Target, the RNA polymerase sigma-70 subunit of an unclassified Sporosarcina (possibly one domain of it): MKKRGKIKKGLVSQLKENGTTAQHHMDMVDNYLTMWDMAQALEVDFHNNGVKVMTSTGSKINPSIPEYTKTNNQMLRLLSEMGLKPVRQEPEVDPDEDY

Starting design, a 64-residue minibinder: SILEEAREAIERILRLPKEQRRPELNRLHAEYMRKYDEAPEGEEKIEYLIAANRVFYYWLTVNQ

A model of the two together, with the target as the first chain:
Amino acid sequence: MKKRGKIKKGLVSQLKENGTTAQHHMDMVDNYLTMWDMAQALEVDFHNNGVKVMTSTGSKINPSIPEYTKTNNQMLRLLSEMGLKPVRQEPEVDPDEDY
Amino acid sequence: SILEEAREAIERILRLPKEQRRPELNRLHAEYMRKYDEAPEGEEKIEYLIAANRVFYYWLTVNQ
């Protein structure tokens, strides 16, 4: 099974665990996979062409870099709306506790 | 490099007992996202983001 198929299966499995299998959530899975396809293509692009490109006015950042970041942020937003975003772990620190 | 360290960290997690894999992948993902948030613009920042995405792929797929 290709990585794309494994991602879809993983997303659907997590939605089923959460009891959130409405059509709206399935549409979000499809949107996530479309964004994932775009992110892979952009990663290949900056791998082949580098993080900076030469222009007539000098070196500047490859436009694929900001597009990759934007695409990834949309993927994270979709995960959050699906209720699937991995929990950001807050450190168990004992700073100045308010007793 | 950042991406090589990420691959090695993922491989170590995948060798853990099954019940420990997802919590550790979640922790590693959060760490790479924090590093991404804190990093100045540049190649390292994008590598942290790529690393985070790779960790999330395994978080989704580790139980298959």
């Amino acid at each position: 099974m290709k990585k794309r198929g494994k991602i879809k299966k993983g997303l659907v499995s997590q939605l089923k665990e959460n009891g959130t299998t409405a059509q709206h959530h399935m549409d979000m899975v499809d949107n996530y996979l479309t964004m994932w396809d775009m992110a892979q293509a952009l990663e290949v692009d900056f791998h082949n062409n580098g993080v900076k490109v030469m222009t007539s006015t000098g070196s500047k950042i490859n436009p694929s870099i900001p597009e990759y970041t934007k695409t990834n942020n949309q993927m994270l937003r979709l995960l959050s709306e699906m209720g699937l975003k991995p929990v950001r772990q807050e450190p168990e620190v004992d700073p100045d506790e308010d007793y | 490099s950042i991406l090589e360290e990420a691959r090695e960290a993922i491989e170590r997690i995948l060798r853990l007992p099954k019940e420990q894999r997802r919590p550790e992948l979640n922790r590693l993902h959060a760490e790479y996202m924090r590093k991404y948030d804190e990093a100045p613009e540049g190649e390292e920042k994008i590598e942290y983001l790529i690393a985070a995405n790779r960790v999330f792929y395994y978080w989704l797929t580790v139980n298959q």

The site combines helical parts of the target with a loop around Pro86. The binder's third helix runs from the target's Phe46 and Tyr68 to its Lys6 and Ile7, while the second helix meets the target's Gln14 and the loop. All structures here are predicted, and each mutation's effect is inferred from the modelled interface rather than measured.

The first variant is N53Y/W59L. The binder's Asn53 hydrogen-bonds to the target's Tyr68 and Asn72, and its Trp59 rests against the target's Gln14 and Pro86. The pair is predicted to be very harmful. No reliable binding arrangement emerges, so the cause could be added bulk at 53, the lost ring at 59, or both.

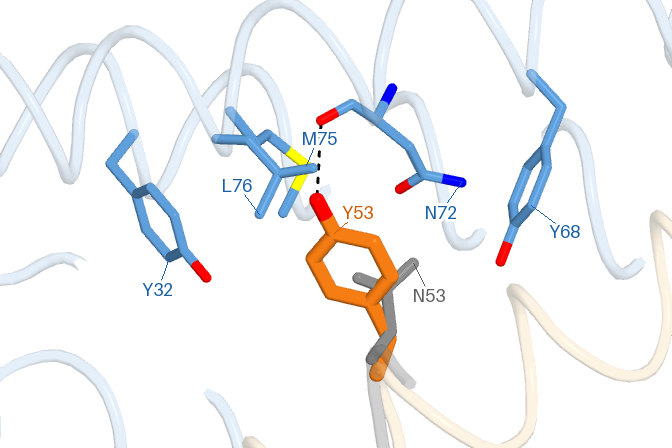
N53Y, with the old side chain in gray, the new one in orange, and target residues including Tyr68 and Asn72 in blue. In every panel, a dashed line is a polar contact in that particular model; the discussion ignores those that don't recur across predictions.

E43P/W59Y replaces the same tryptophan along with the binder's Glu43, which lies against the target's Val51. This is predicted to be harmless, and the starting design remains the running best. Pro43 has no stable contact, Tyr59 only grazes the target's Gln14, and Asn53 loses its bond to the target's Asn72. Two gains may compensate: the binder's Arg22 pairs with the target's Glu17, and its Met33 meets the target's Leu76.

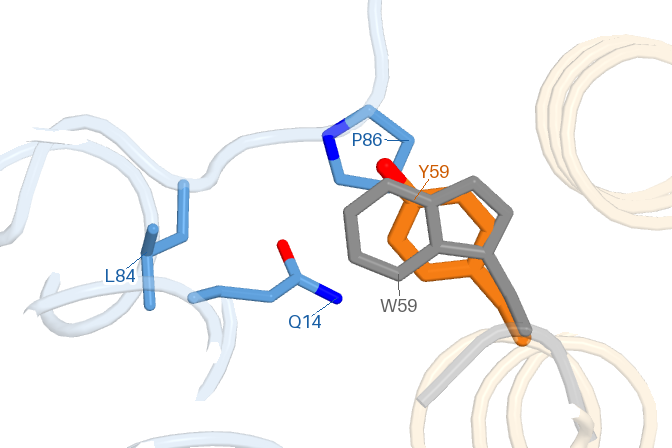
W59Y beside the target's Gln14, Leu84 and Pro86.

In D37E/I50V, the binder's Asp37 starts out brushing the target's Arg88, and its Ile50 sits against the target's Glu43, Phe46 and Tyr68. The variant is predicted to be helpful and becomes the running best. Val50 keeps all three neighbors with one carbon fewer, while Glu37 makes no consistent contact. These contacts do not explain the gain.

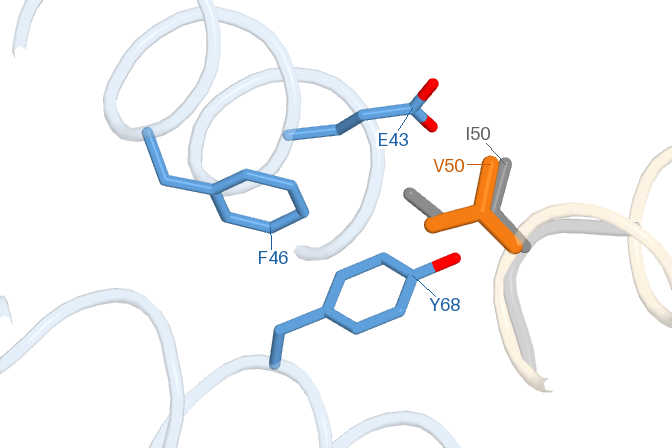
I50V with the target's Glu43, Phe46 and Tyr68.

Y57F/W59Q alters the binder's Tyr57, which lies on the target's Lys3 and Ile7, and Trp59, which covers the target's Gln14. The predicted effect is severely harmful, and the binder cannot be placed with confidence. Removing a hydroxyl and a large ring together may weaken this end of the helix.

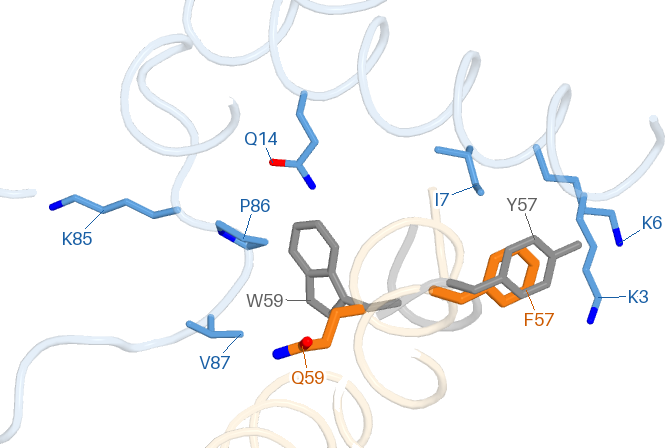
Y57F/W59Q near the target's Lys3, Ile7 and Gln14.

A30W/N53L changes the binder's Ala30, in contact with the target's Val87, and Asn53, bonded to the target's Tyr68 and Asn72. It is predicted to be harmful. Trp30 reaches the target's Arg88, and Leu53 touches the target's Asn72 but cannot hydrogen-bond through its side chain. Although binder residues 59 and 60 gain packing, Leu49 loses the target's Tyr68 and Thr69, and Val50 loses the target's Glu43, suggesting that the helix shifts.

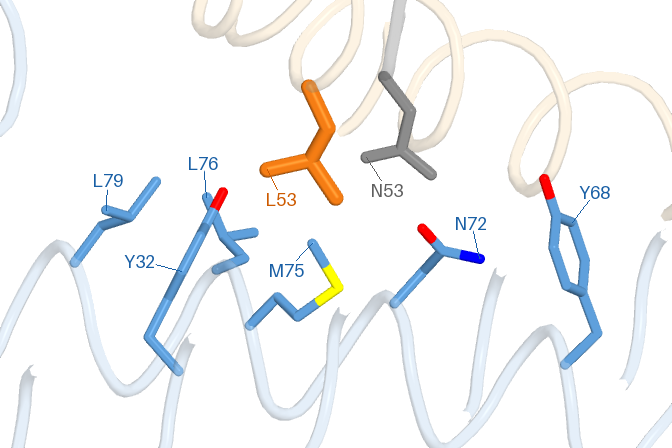
N53L among target residues including Tyr68, Asn72 and Leu76.

A30K/W59G again replaces the binder residues that touch the target's Val87 and Gln14. Together the mutations are predicted to be very harmful, leaving no dependable model of the complex. Lysine may crowd the target's loop, and glycine both removes a side chain and tends to loosen a helix.

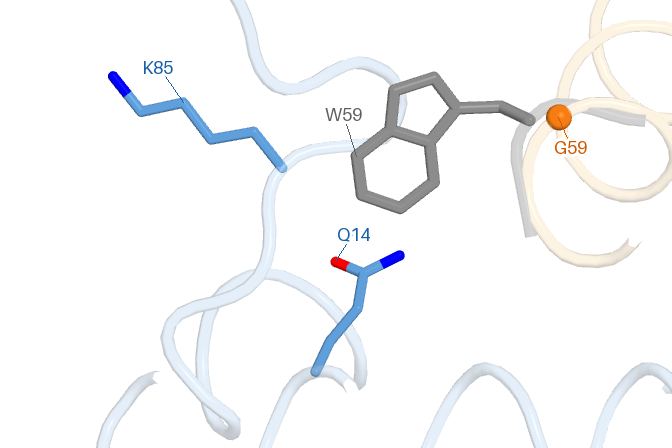
W59G near the target's Gln14 and Lys85.

E43N acts alone on the binder glutamate that contacts the target's Val51. The change is predicted to be harmful. The shorter asparagine hardly reaches that valine, but proline also lost the contact in a harmless variant, so this is at most a partial explanation.

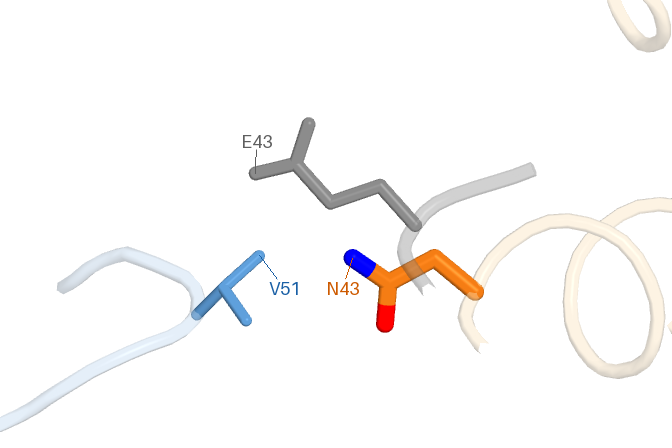
E43N beside the target's Val51.

I46L/T61V concerns the binder's Ile46, set against the target's Phe46, Ile65 and Tyr68, and Thr61, against the target's Lys6. The prediction is that it is harmful. Both replacements keep those partners, and the binder's Leu60 adds the target's Tyr32. No lost contact accounts for the result, though isoleucine's shape or threonine's hydroxyl may matter.

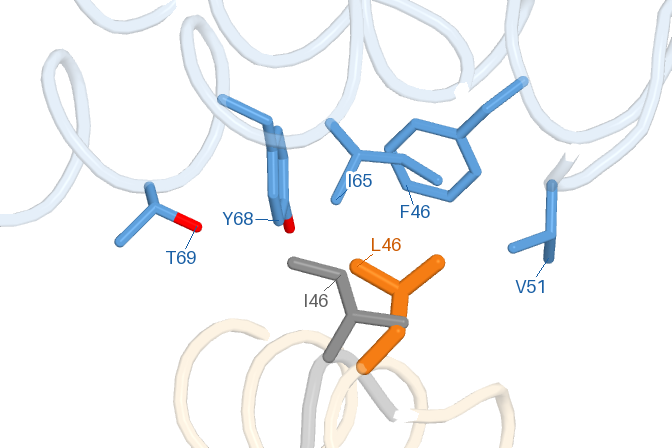
I46L with the target's Phe46, Ile65 and Tyr68.

R54Q/Y57E replaces the binder's Arg54, salt-bridged to the target's Glu43, and Tyr57, resting on the target's Lys3 and Ile7. This variant is predicted to be harmful. Glu57 keeps the target's Ile7, pairs with its Lys3 and hydrogen-bonds to its Trp36, and the binder's Trp59 regains the target's Pro86. However, neutral Gln54 cannot form the old salt bridge and the binder's Asn53 loses both hydrogen bonds, losses that may outweigh the gains.

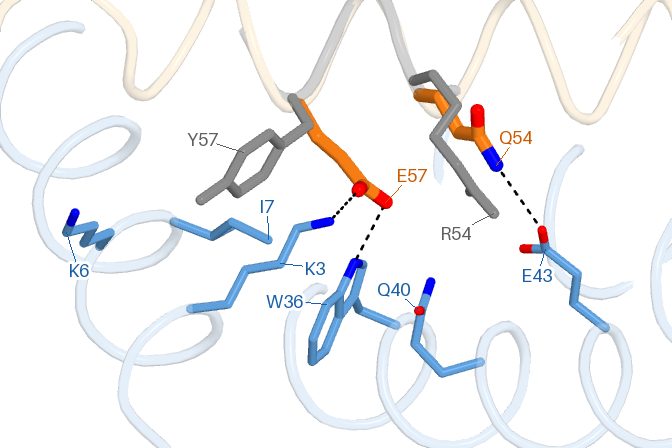
R54Q/Y57E with target residues including Lys3, Trp36 and Glu43.

M33Y changes a binder methionine that only skims the target's Leu76. It is predicted to be harmless and is not kept. The ring lies more fully against that leucine, so extra contact here is apparently not enough on its own.

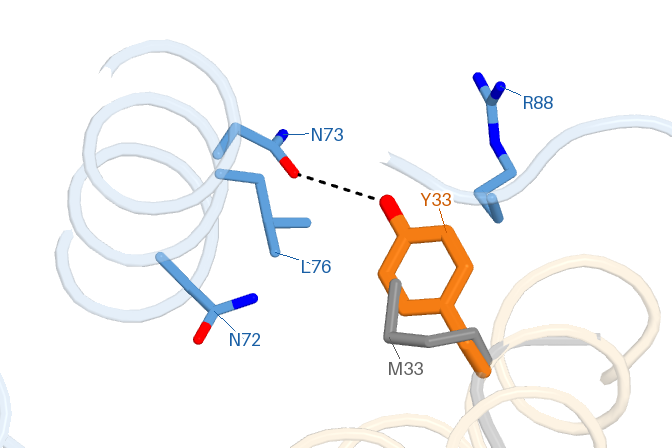
M33Y near the target's Asn73 and Leu76.

W59E/Q64K replaces the binder's Trp59, on the target's Gln14, and its terminal Gln64, which touches the target's Lys6 and Lys9 and bonds to the backbone of the former. The pair is predicted to be strongly harmful. Glu59 just brushes the target's Gln14, which also loses its bond to the binder's Arg22. Lys64 only grazes the target's Ser13, perhaps because the two target lysines repel it.

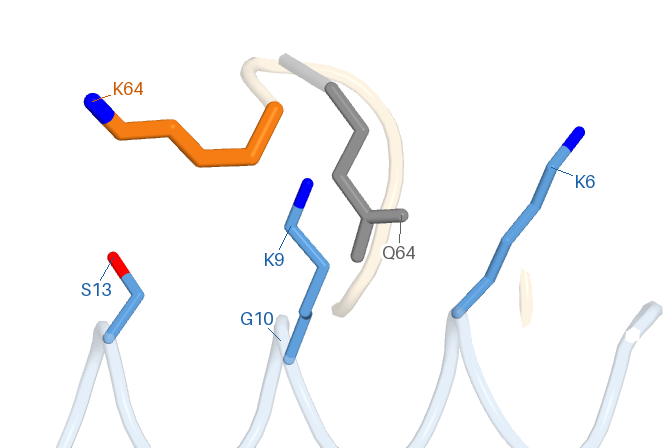
Q64K with the target's Lys6, Lys9 and Ser13.

In H29W/M33L, the binder's His29 begins with no stable target contact and Met33 with a slight one to the target's Leu76. The combination is predicted to be helpful and is adopted as the running best. Trp29 spans the target's Leu79, Lys85 and Pro86, Leu33 settles on its Leu76, and the binder's Leu60 picks up the target's Ile7. Covering this largely nonpolar patch is a plausible reason, although neither mutation is tested alone.

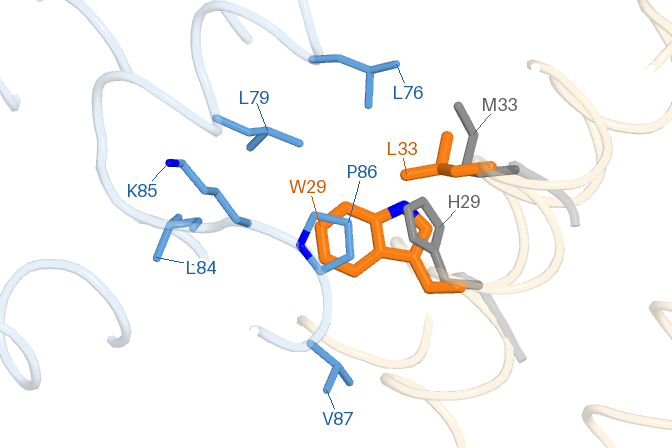
H29W/M33L with the target's Leu76, Leu79, Lys85 and Pro86.

A30G removes a binder methyl group that now lightly touches the target's Pro86 and Val87. Predicted to be helpful, it gives the new running best. Gly30 keeps only a faint contact with the proline. The loop may simply need room, which would fit the harmful variants carrying tryptophan or lysine here.

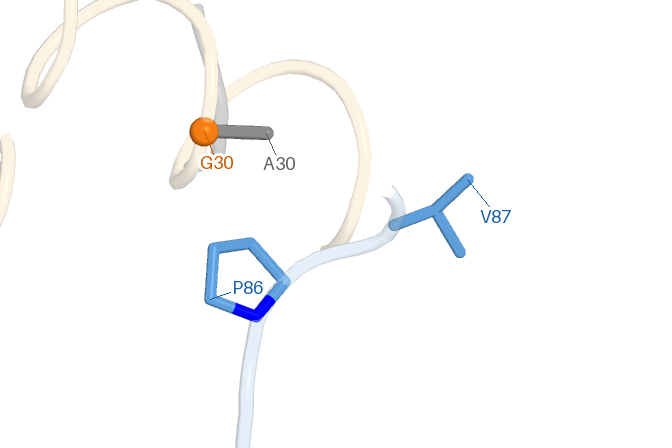
A30G next to the target's Pro86 and Val87.

R54K swaps the binder arginine that pairs with the target's Glu43. The swap is predicted to be harmless, and the running best keeps arginine. Lysine forms the same salt bridge, suggesting that either long cation serves.

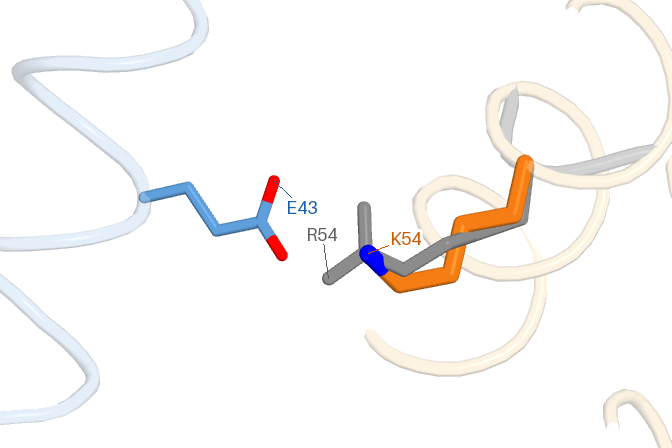
R54K opposite the target's Glu43.

N26Q/W29F alters the binder's Asn26, which touches the target's Pro86 and Val87 and bonds to the valine's backbone, and Trp29, on the target's Leu79, Lys85 and Pro86. It is predicted to be very harmful. Gln26 retains only the proline contact, Phe29 merely grazes the target's Leu76, and the binder's Leu33 loses the target's Pro86. The longer amide and smaller ring together seem to release the loop.

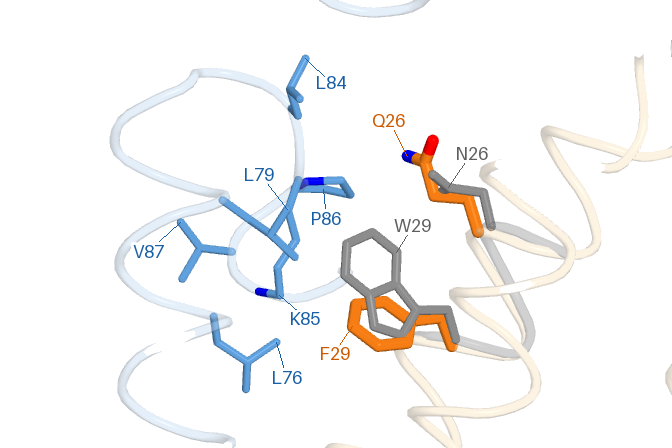
N26Q/W29F with target residues including Leu79, Pro86 and Val87.

N53Q lengthens a binder asparagine that by now makes only light contact with the target's Trp36, Gln40, Tyr68, Asn72 and Met75. The mutation is predicted to be helpful and joins the running best. Gln53 brushes the same residues apart from the methionine. A flexible amide may suit these partly polar surroundings, but no new bond explains the gain.

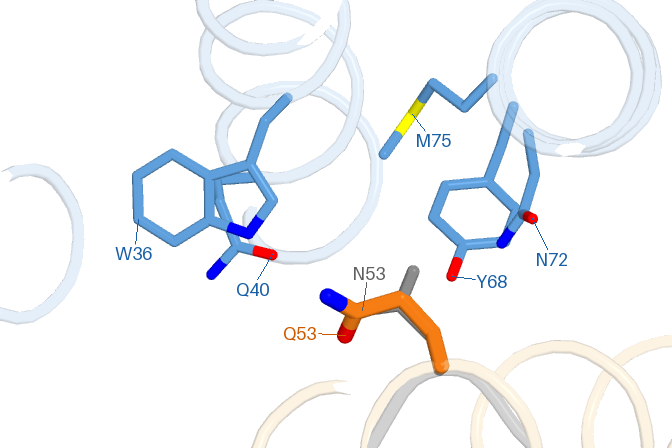
N53Q among the target's Trp36, Gln40, Tyr68 and Asn72.

L49M/F56Y changes the binder's Leu49, against the target's Tyr68, Thr69 and Asn72, and Phe56, against the target's Leu79. The predicted result is severely harmful. Both new residues keep their partners, yet the binder's Trp29, Leu33 and Ile46 lose the target's Leu79, Pro86 and Tyr68, respectively. A changed shape at 49 or a hydroxyl in nonpolar surroundings at 56 may disturb the neighboring packing.

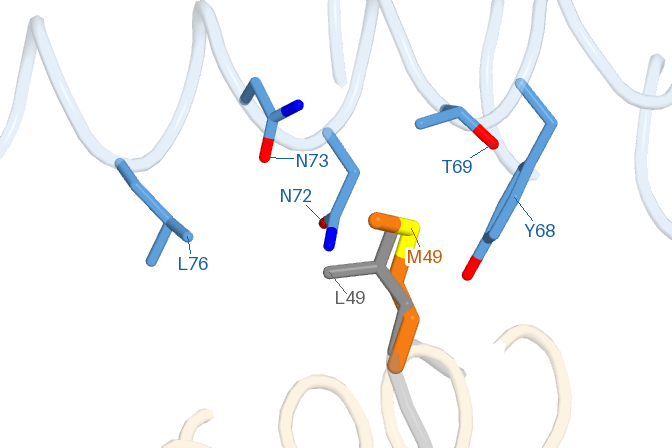
L49M with the target's Tyr68, Thr69 and Asn72.

Q53D/W59N replaces the binder's Gln53, loosely touching the target's Trp36, Gln40, Tyr68 and Asn72, and Trp59, on the target's Gln14. The variant is predicted to be harmless and is not carried forward. Asp53 sits near the like charge of the target's Glu43, while Asn59 hydrogen-bonds to the target's Gln14. The binder's Arg22 trades that glutamine for the target's Glu17, and its Phe56 gains the target's Leu11. Gains and losses may cancel, and position 59 evidently can do without a ring in this setting.

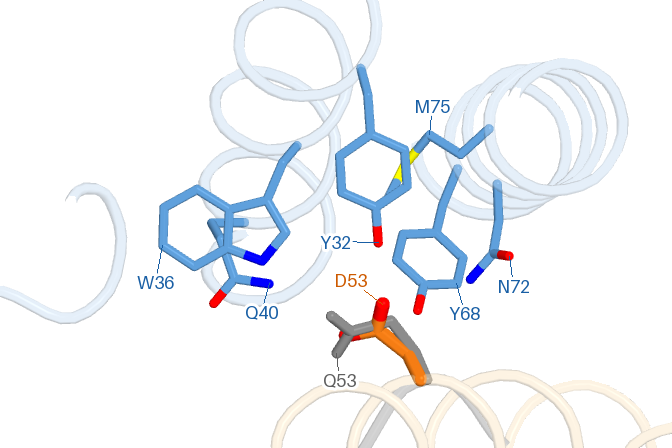
Q53D with target residues including Trp36, Gln40 and Tyr68.

R34E reverses the charge of a binder residue that skims the target's Gln89 and Pro91. This is predicted to be harmless, and the running best is unchanged. Glu34 still brushes the glutamine, consistent with a position at the rim of the interface.

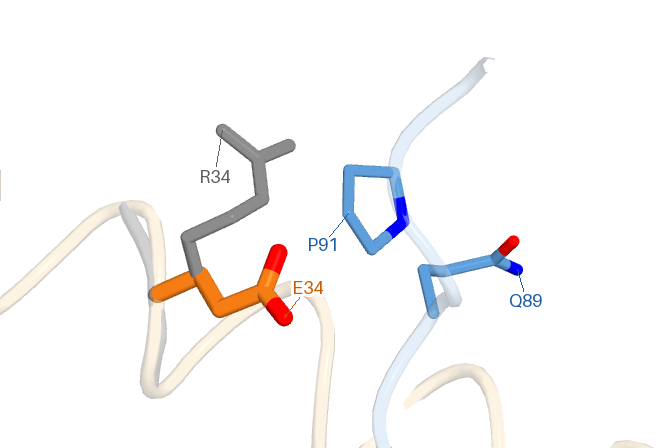
R34E near the target's Gln89 and Pro91.

The best design overall carries H29W/A30G/M33L/D37E/I50V/N53Q. It has a confidently modelled interface and is predicted to be a large improvement on the start: SILEEAREAIERILRLPKEQRRPELNRLWGEYLRKYEEAPEGEEKIEYLVAAQRVFYYWLTVNQ

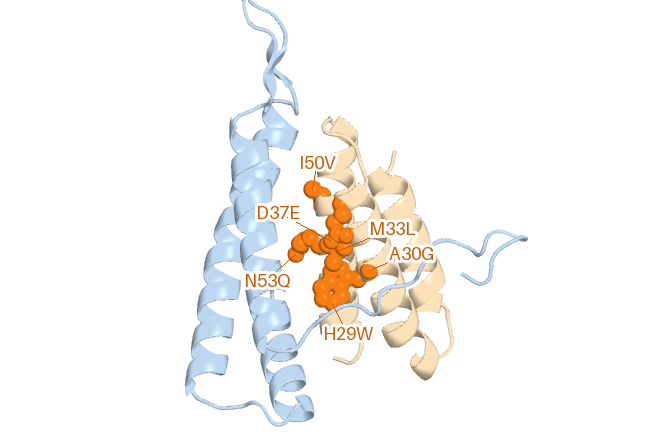
The final complex, with the target in pale blue, the binder in pale orange and the side chains that differ from the start as orange spheres.

The predictions favor a binder that covers the target's Leu76, Leu79 and Pro86 with nonpolar side chains: tryptophan at 29, leucine at 33 and phenylalanine at 56. Beside them, Asn26 bonds to the backbone of the target's loop, and position 30 does best as glycine. Around the target's Tyr68, the favored set is Ile46, Leu49 and Val50, with glutamine at 53. The binder's Tyr57, Leu60, Thr61 and Gln64 hold the target's N-terminal helix.

Polar contacts complete the modelled interface. Arginine or lysine at 54 pairs with the target's Glu43, and in the final design the binder's Arg22, Tyr36 and Glu37 engage the target's Gln14, Asn73 and Arg88, respectively. Position 34 tolerates either charge. Tryptophan is the safer choice at 59, although tyrosine and asparagine each appear in a harmless variant.

The predictions argue against asparagine at binder position 43. Less certainly, since these changes came in pairs, they disfavor bulk at 30, leucine or tyrosine at 53, loss of the charge at 54, and lysine at 64. Even conservative paired swaps at 26 and 29, 46 and 61, or 49 and 56 are predicted to be harmful, so this target appears to want a close match in shape as well as chemistry.